Client: How does a binder cover an oily helical surface while satisfying the charges scattered around it? My target is a PadR family transcriptional regulator from a Candidatus Bathyarchaeota archaeon.

Target: MGDAVWNSISQSFKDGLLELIILRLVNDGPSQTAKKSELTKQLAKKAGIWLSEFQVLVILKRLEKHGMLKRIPNSQIFGITAHGKEEIYDRVSQMERFIGYVKEGSP

Starting minibinder, 79 residues: SSAARSLLRRLSRIQEFIRHNPFFSRNRPAVARKLSKLIRAIENGQLSEEGIREVSRLLRQFAREPEESARILRRIIRS

Structure prediction before any mutation:
């Protein structure tokens, strides 16, 4: 019972962290853009996260659907939007708050 | 019991945080549902004192995963 709950929370947290890392990598790229193939390499190199290019594309398309990224037409290059930049800040803050709640509640 | 009430307060805060935080958006309904089941079990006295301690221990172990993941993000931000 407890293991299933914590595994679910952990997976949800990791999914959110992955989105945040991708947004940050795009924002830090040249002209605040990044190629899908380069993001795949950066995730492995900088974060130790091993995803296929298809898995990265699925995430990029989801972030675009929610208005945080925009694909440059006829390319695999994604740029960050103003909303995406705001989300980086807000999500870093919320991540830190969650970590604090979990730690502070431990006797 | 005091331990059960303390655990319920922590779980309720975590559940509320997950429900309202876009950081958890993809899996919110499933996570909230599982957490509600655990909360109800504790409220209804369905866990022993040993069970309460085990859930509390698992929460402490879980806290280490978000910290490690956050260190990765902070390292990327620093660079």

Consultant: All structures and binding outcomes here are predictions, with no measurements behind them. Each mutant is compared with the parent, the best design so far. Swaps are in the binder; the residues they contact are the target's.

Client: F62, in binder helix 4, rests against I9, S10, F98 and V102. Does F62L weaken the hold?

Consultant: Yes, the predicted hold is much weaker, and no reliable bound arrangement emerges. Leucine may be too small to span that patch.

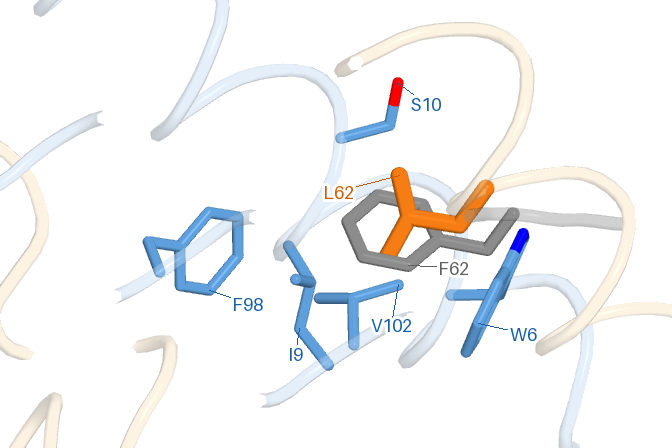
F62L near target W6, I9, S10, F98 and V102, with the old side chain gray, the new orange and target residues blue. Each close-up shows one of several predicted models, with close polar atoms joined by dashes; only those that persist from model to model count as bonds in the text.

Client: R26, in helix 2, pairs with D15 near the target's R62; L38, in helix 3, touches M1 and V5. Classify the effect of R26A+L38K.

Consultant: Decreased predicted binding, with an uncertain pose. Either removing a salt bridge or putting charge against oily residues could be responsible.

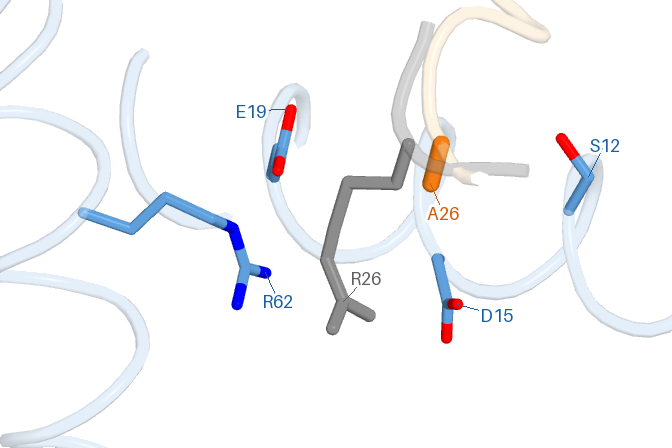
R26A near target S12, D15, E19 and R62.

Client: Is R26V alone, replacing that D15 partner, better or worse?

Consultant: Neither; predicted binding is about equal. Valine touches D15 and makes a backbone hydrogen bond with S12. The salt bridge seems dispensable, perhaps because the target's R62 also repels arginine.

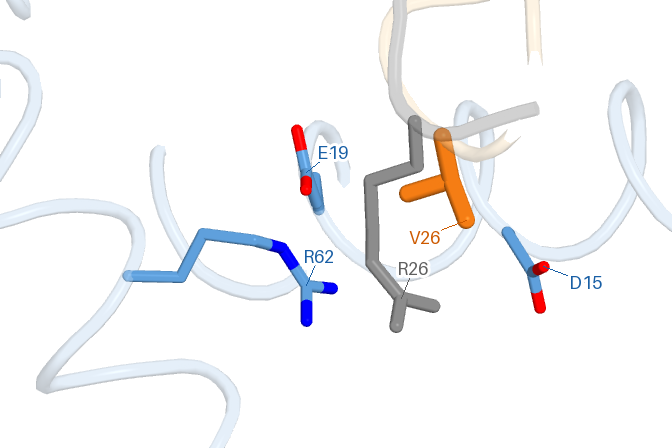
R26V near target D15, E19 and R62.

Client: P66, in helix 4, touches F13 and I99. Is P66I likely to be stickier?

Consultant: Yes, predicted to be far stickier, and it becomes the parent. Isoleucine keeps those contacts and reaches F98 and V102. It probably fills the hydrophobic surface better, while restoring a backbone amide that may steady the helix.

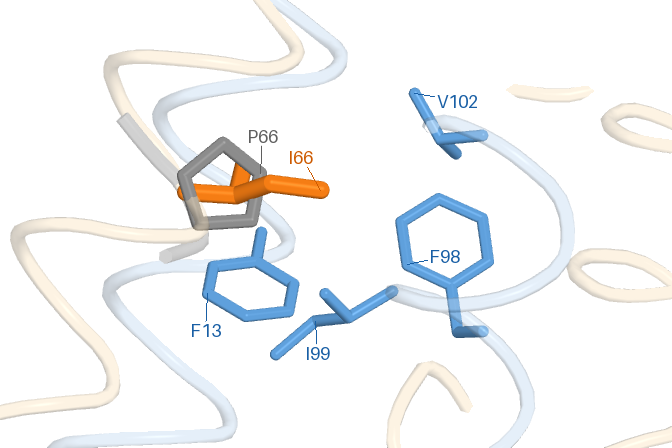
P66I near target F13, F98, I99 and V102.

Client: F23, in helix 2, covers F13, G16, L17, L20 and M95, while R26 pairs with D15. With F23T+R26M, gain, loss or no change?

Consultant: A large predicted loss. Threonine only grazes Q94, and methionine scarcely reaches S12. Since position 26 tolerates valine, I suspect the missing ring, though the swaps aren't separated.

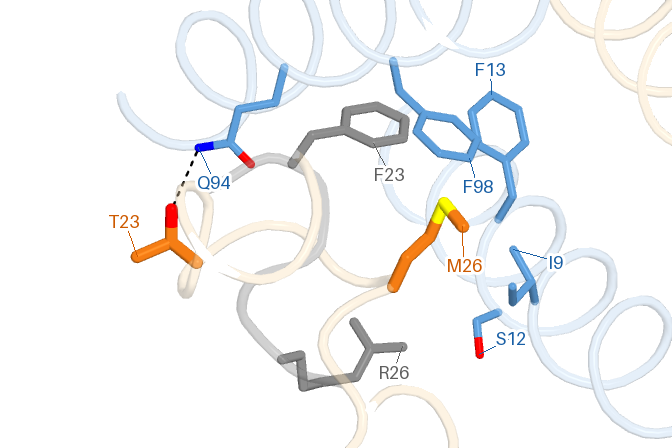
F23T+R26M near target I9, S12, F13, Q94 and F98, with the old binder overlaid on the new pose.

Client: In helix 4, L58 touches G2 and W6, and F62 now meets W6 alongside its earlier partners. Does L58I+F62R improve recognition?

Consultant: No, predicted recognition worsens. Isoleucine keeps only W6. Arginine touches W6 and bonds with D3 and N7, but abandons I9, F98 and V102. Those polar bonds may not repay the lost hydrophobic contact, though either swap could contribute.

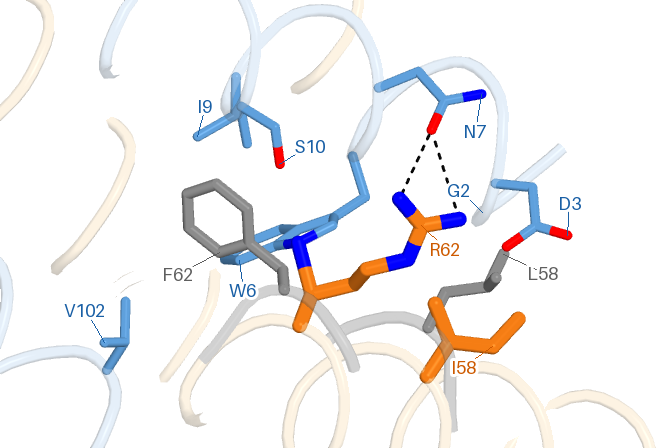
L58I+F62R near target G2, D3, W6, N7, I9 and V102.

Client: F24, in helix 2, sits against S12, F13 and F98. Does F24L loosen the hold?

Consultant: Yes, sharply, in the prediction. Leucine touches F13 and M95, and the binder's F23 loses G16, L17 and L20. In this parent, the swap seems to unseat its neighbor.

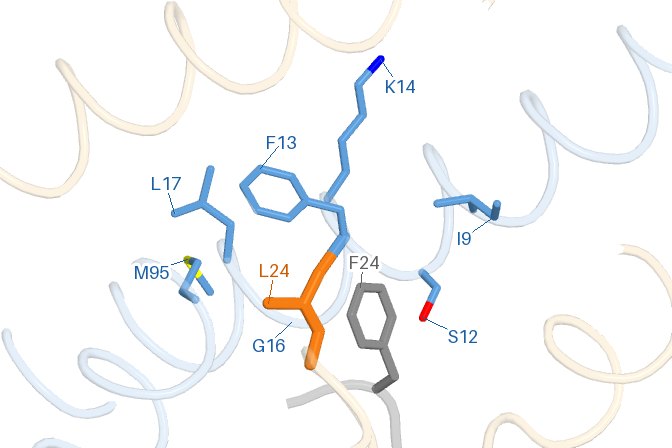
F24L near target S12, F13, G16, L17 and M95.

Client: Classify R26K, again replacing the arginine between D15 and the target's R62.

Consultant: Predicted binding is essentially unchanged. Lysine loses the salt bridge and stays near R62, further suggesting that this bridge adds little.

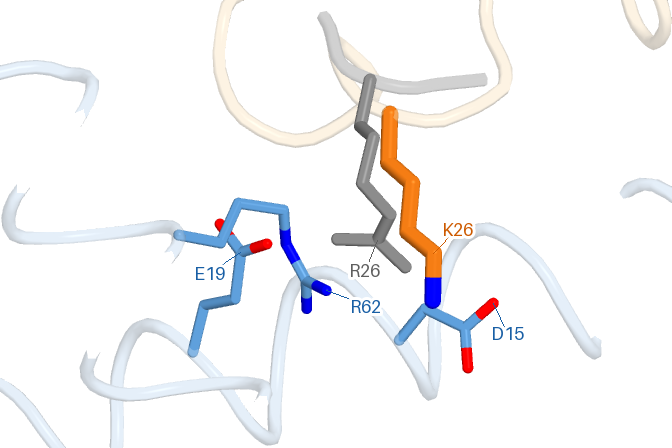
R26K near target D15, E19 and R62.

Client: S69, in helix 4, just brushes F13, K14 and L17. Is S69I better or worse?

Consultant: Far worse, as modelled. Isoleucine presses against K14 and L17, while the binder's F23 loses F13 and L17. Added bulk may displace that ring.

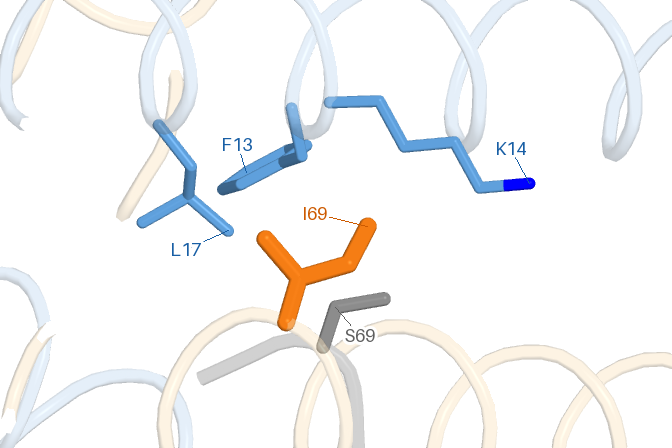
S69I near target F13, K14 and L17.

Client: And would S69G, removing that lightly contacting side chain, be stickier?

Consultant: No, predicted to be far less sticky. Glycine hardly meets L17, and the binder's F23 again loses L17. Glycine may loosen the helix, so serine could be a compromise between crowding and flexibility.

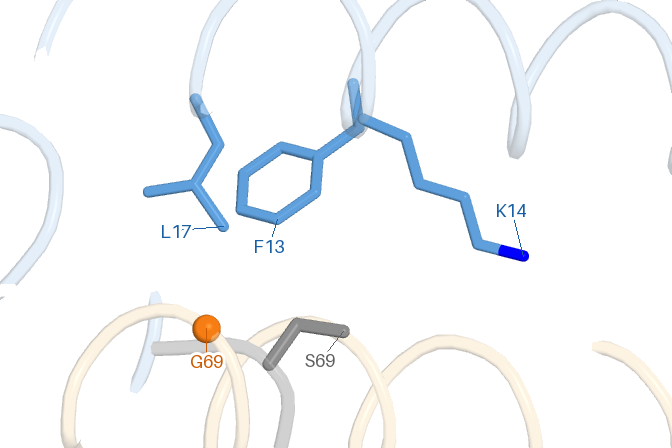
S69G near target F13, K14 and L17.

Client: F17, in helix 1, lies against Q94, R97, F98 and Y101. Gain or loss with F17E?

Consultant: A predicted gain, and the new parent. Glutamate forms a salt bridge with R97 while still touching F98 and Y101. Its carbon stem probably preserves some packing as its tip complements the positive charge.

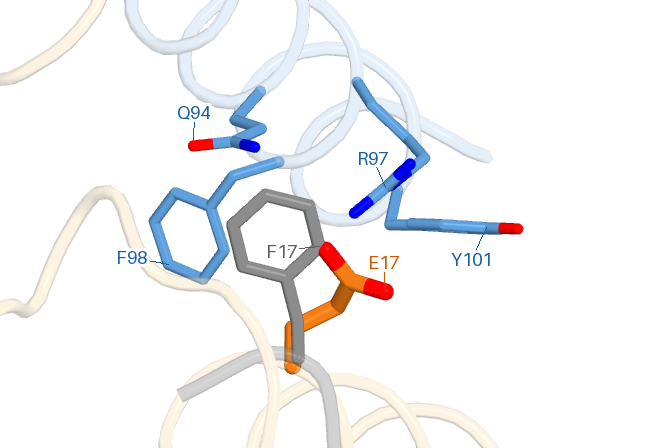
F17E near target Q94, R97, F98 and Y101.

Client: I77, near the end of helix 4, touches R24 and V92 and makes a backbone hydrogen bond with R24. Does I77V improve recognition?

Consultant: No, computed recognition worsens. Valine still touches R24 but loses V92 and the hydrogen bond, suggesting that reach matters here.

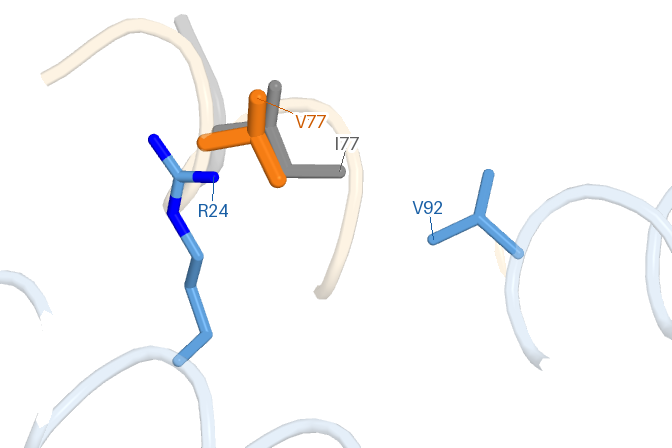
I77V near target R24 and V92.

Client: V31, in helix 3, touches S8 and I9; E67, in helix 4, pairs with K103. Does V31I+E67D reduce the hold?

Consultant: No, the predicted hold is about the same, so the parent stays. Both keep their partners, and aspartate adds I99. Conserving the chemistry apparently suffices for this pair.

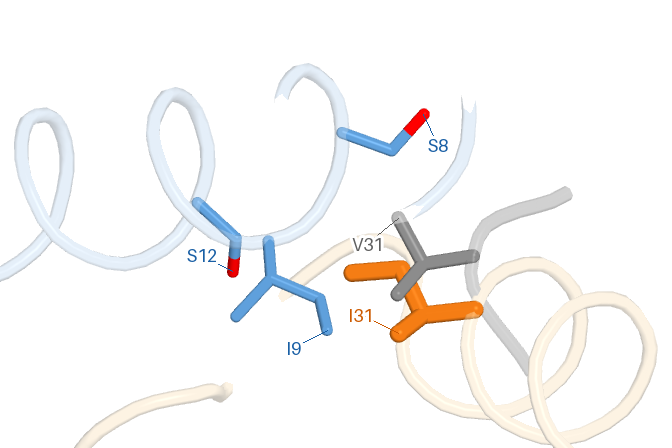
V31I near target S8, I9 and S12.

Client: A63, in helix 4, only skims V102. How would you classify A63L?

Consultant: Greatly decreased predicted binding. Leucine contacts V102, but the binder's F62 and I66 both lose it. The larger side chain probably props its neighbors away.

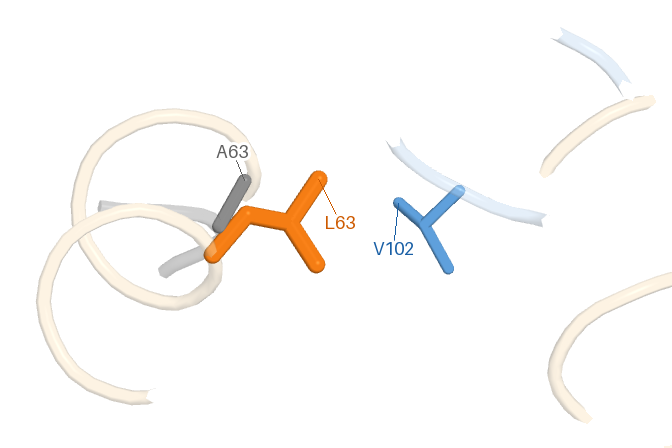
A63L near target V102.

Client: F24 still touches S12, F13 and F98, while R71, in helix 4, has no lasting target contact. Is F24L+R71E better or worse?

Consultant: Better in the prediction, and both swaps carry forward. Leucine now keeps those partners and adds a backbone hydrogen bond with S12; glutamate has no steady partner. The contacts don't explain why F24L fares differently here. R71E might ease repulsion within this arginine-rich binder, but the parent has also acquired E17, so neither swap earns sole credit.

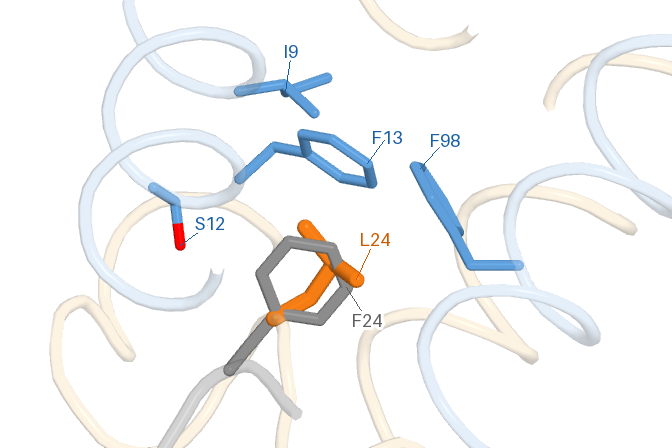
F24L near target I9, S12, F13 and F98.

Client: R10, in helix 1, bonds to V102's backbone and touches G105. R28, in a loop, touches Q11 and S12 and pairs with D15. Is R10K+R28P stickier?

Consultant: No, predicted to be less sticky. Lysine keeps the backbone bond, while proline makes no steady contact. Losing R28's partners or stiffening the loop may be the cost, though neither swap is isolated.

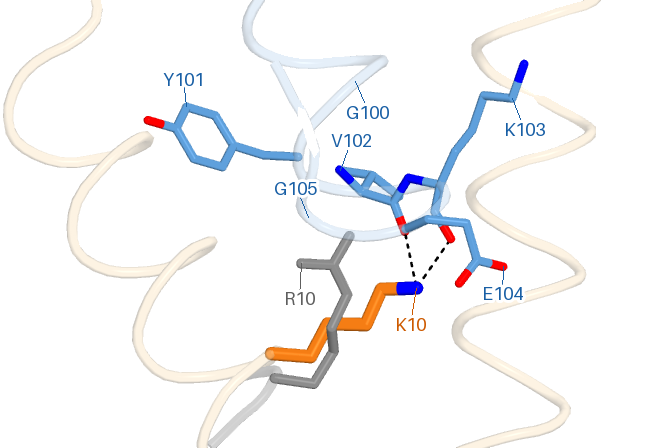
R10K near target Y101, V102 and G105.

Client: In helix 1, R13 pairs with E104 and I14 touches V102. Gain or loss with R13A+I14K?

Consultant: A large predicted loss, with no dependable pose. The pair removes a salt bridge and puts charge at a hydrophobic contact; either could hurt.

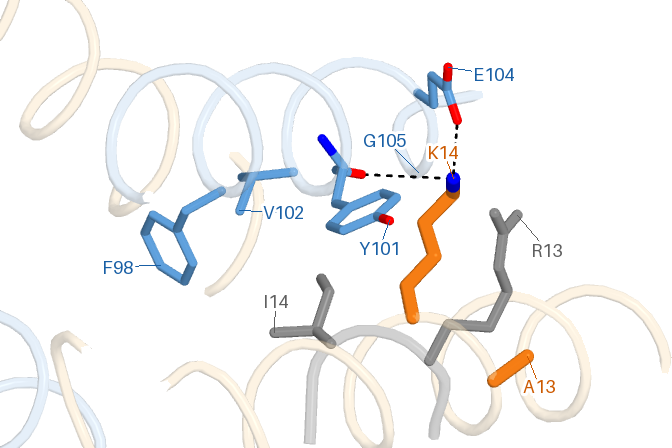
R13A+I14K near target F98, Y101, V102, E104 and G105.

Client: Which design comes out best?

Consultant: The one carrying F17E+F24L+P66I+R71E, with a confidently modelled interface and far better predicted binding than the start.

Final sequence: SSAARSLLRRLSRIQEEIRHNPFLSRNRPAVARKLSKLIRAIENGQLSEEGIREVSRLLRQFAREIEESAEILRRIIRS

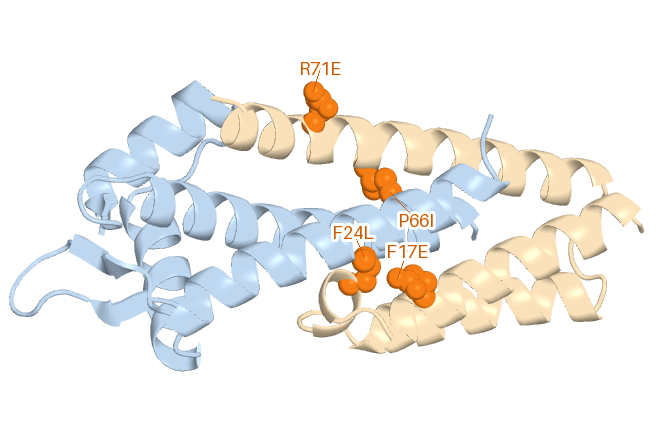
The final complex, with the target pale blue, the binder pale orange and side chains changed from the start as orange spheres.

Client: So what does this target want?

Consultant: The predictions favor hydrophobic coverage of its I9, F13, L17, M95, F98 and V102. On the binder, that means phenylalanine at 62, isoleucine at 66 and probably an aromatic ring at 23, with isoleucine at 77 near the edge. Around that core, they favor glutamate at 17 facing the target's R97. Binder R13, I14, R28 and L38 look worth keeping, though that evidence comes from paired swaps.

Binder position 26 tolerates valine or lysine, while leucine at 24 depends on context. The predictions argue against bulk at 63 or 69, glycine at 69 and, less certainly, charges at hydrophobic contacts. A new contact seems to help only when the neighboring side chains stay seated.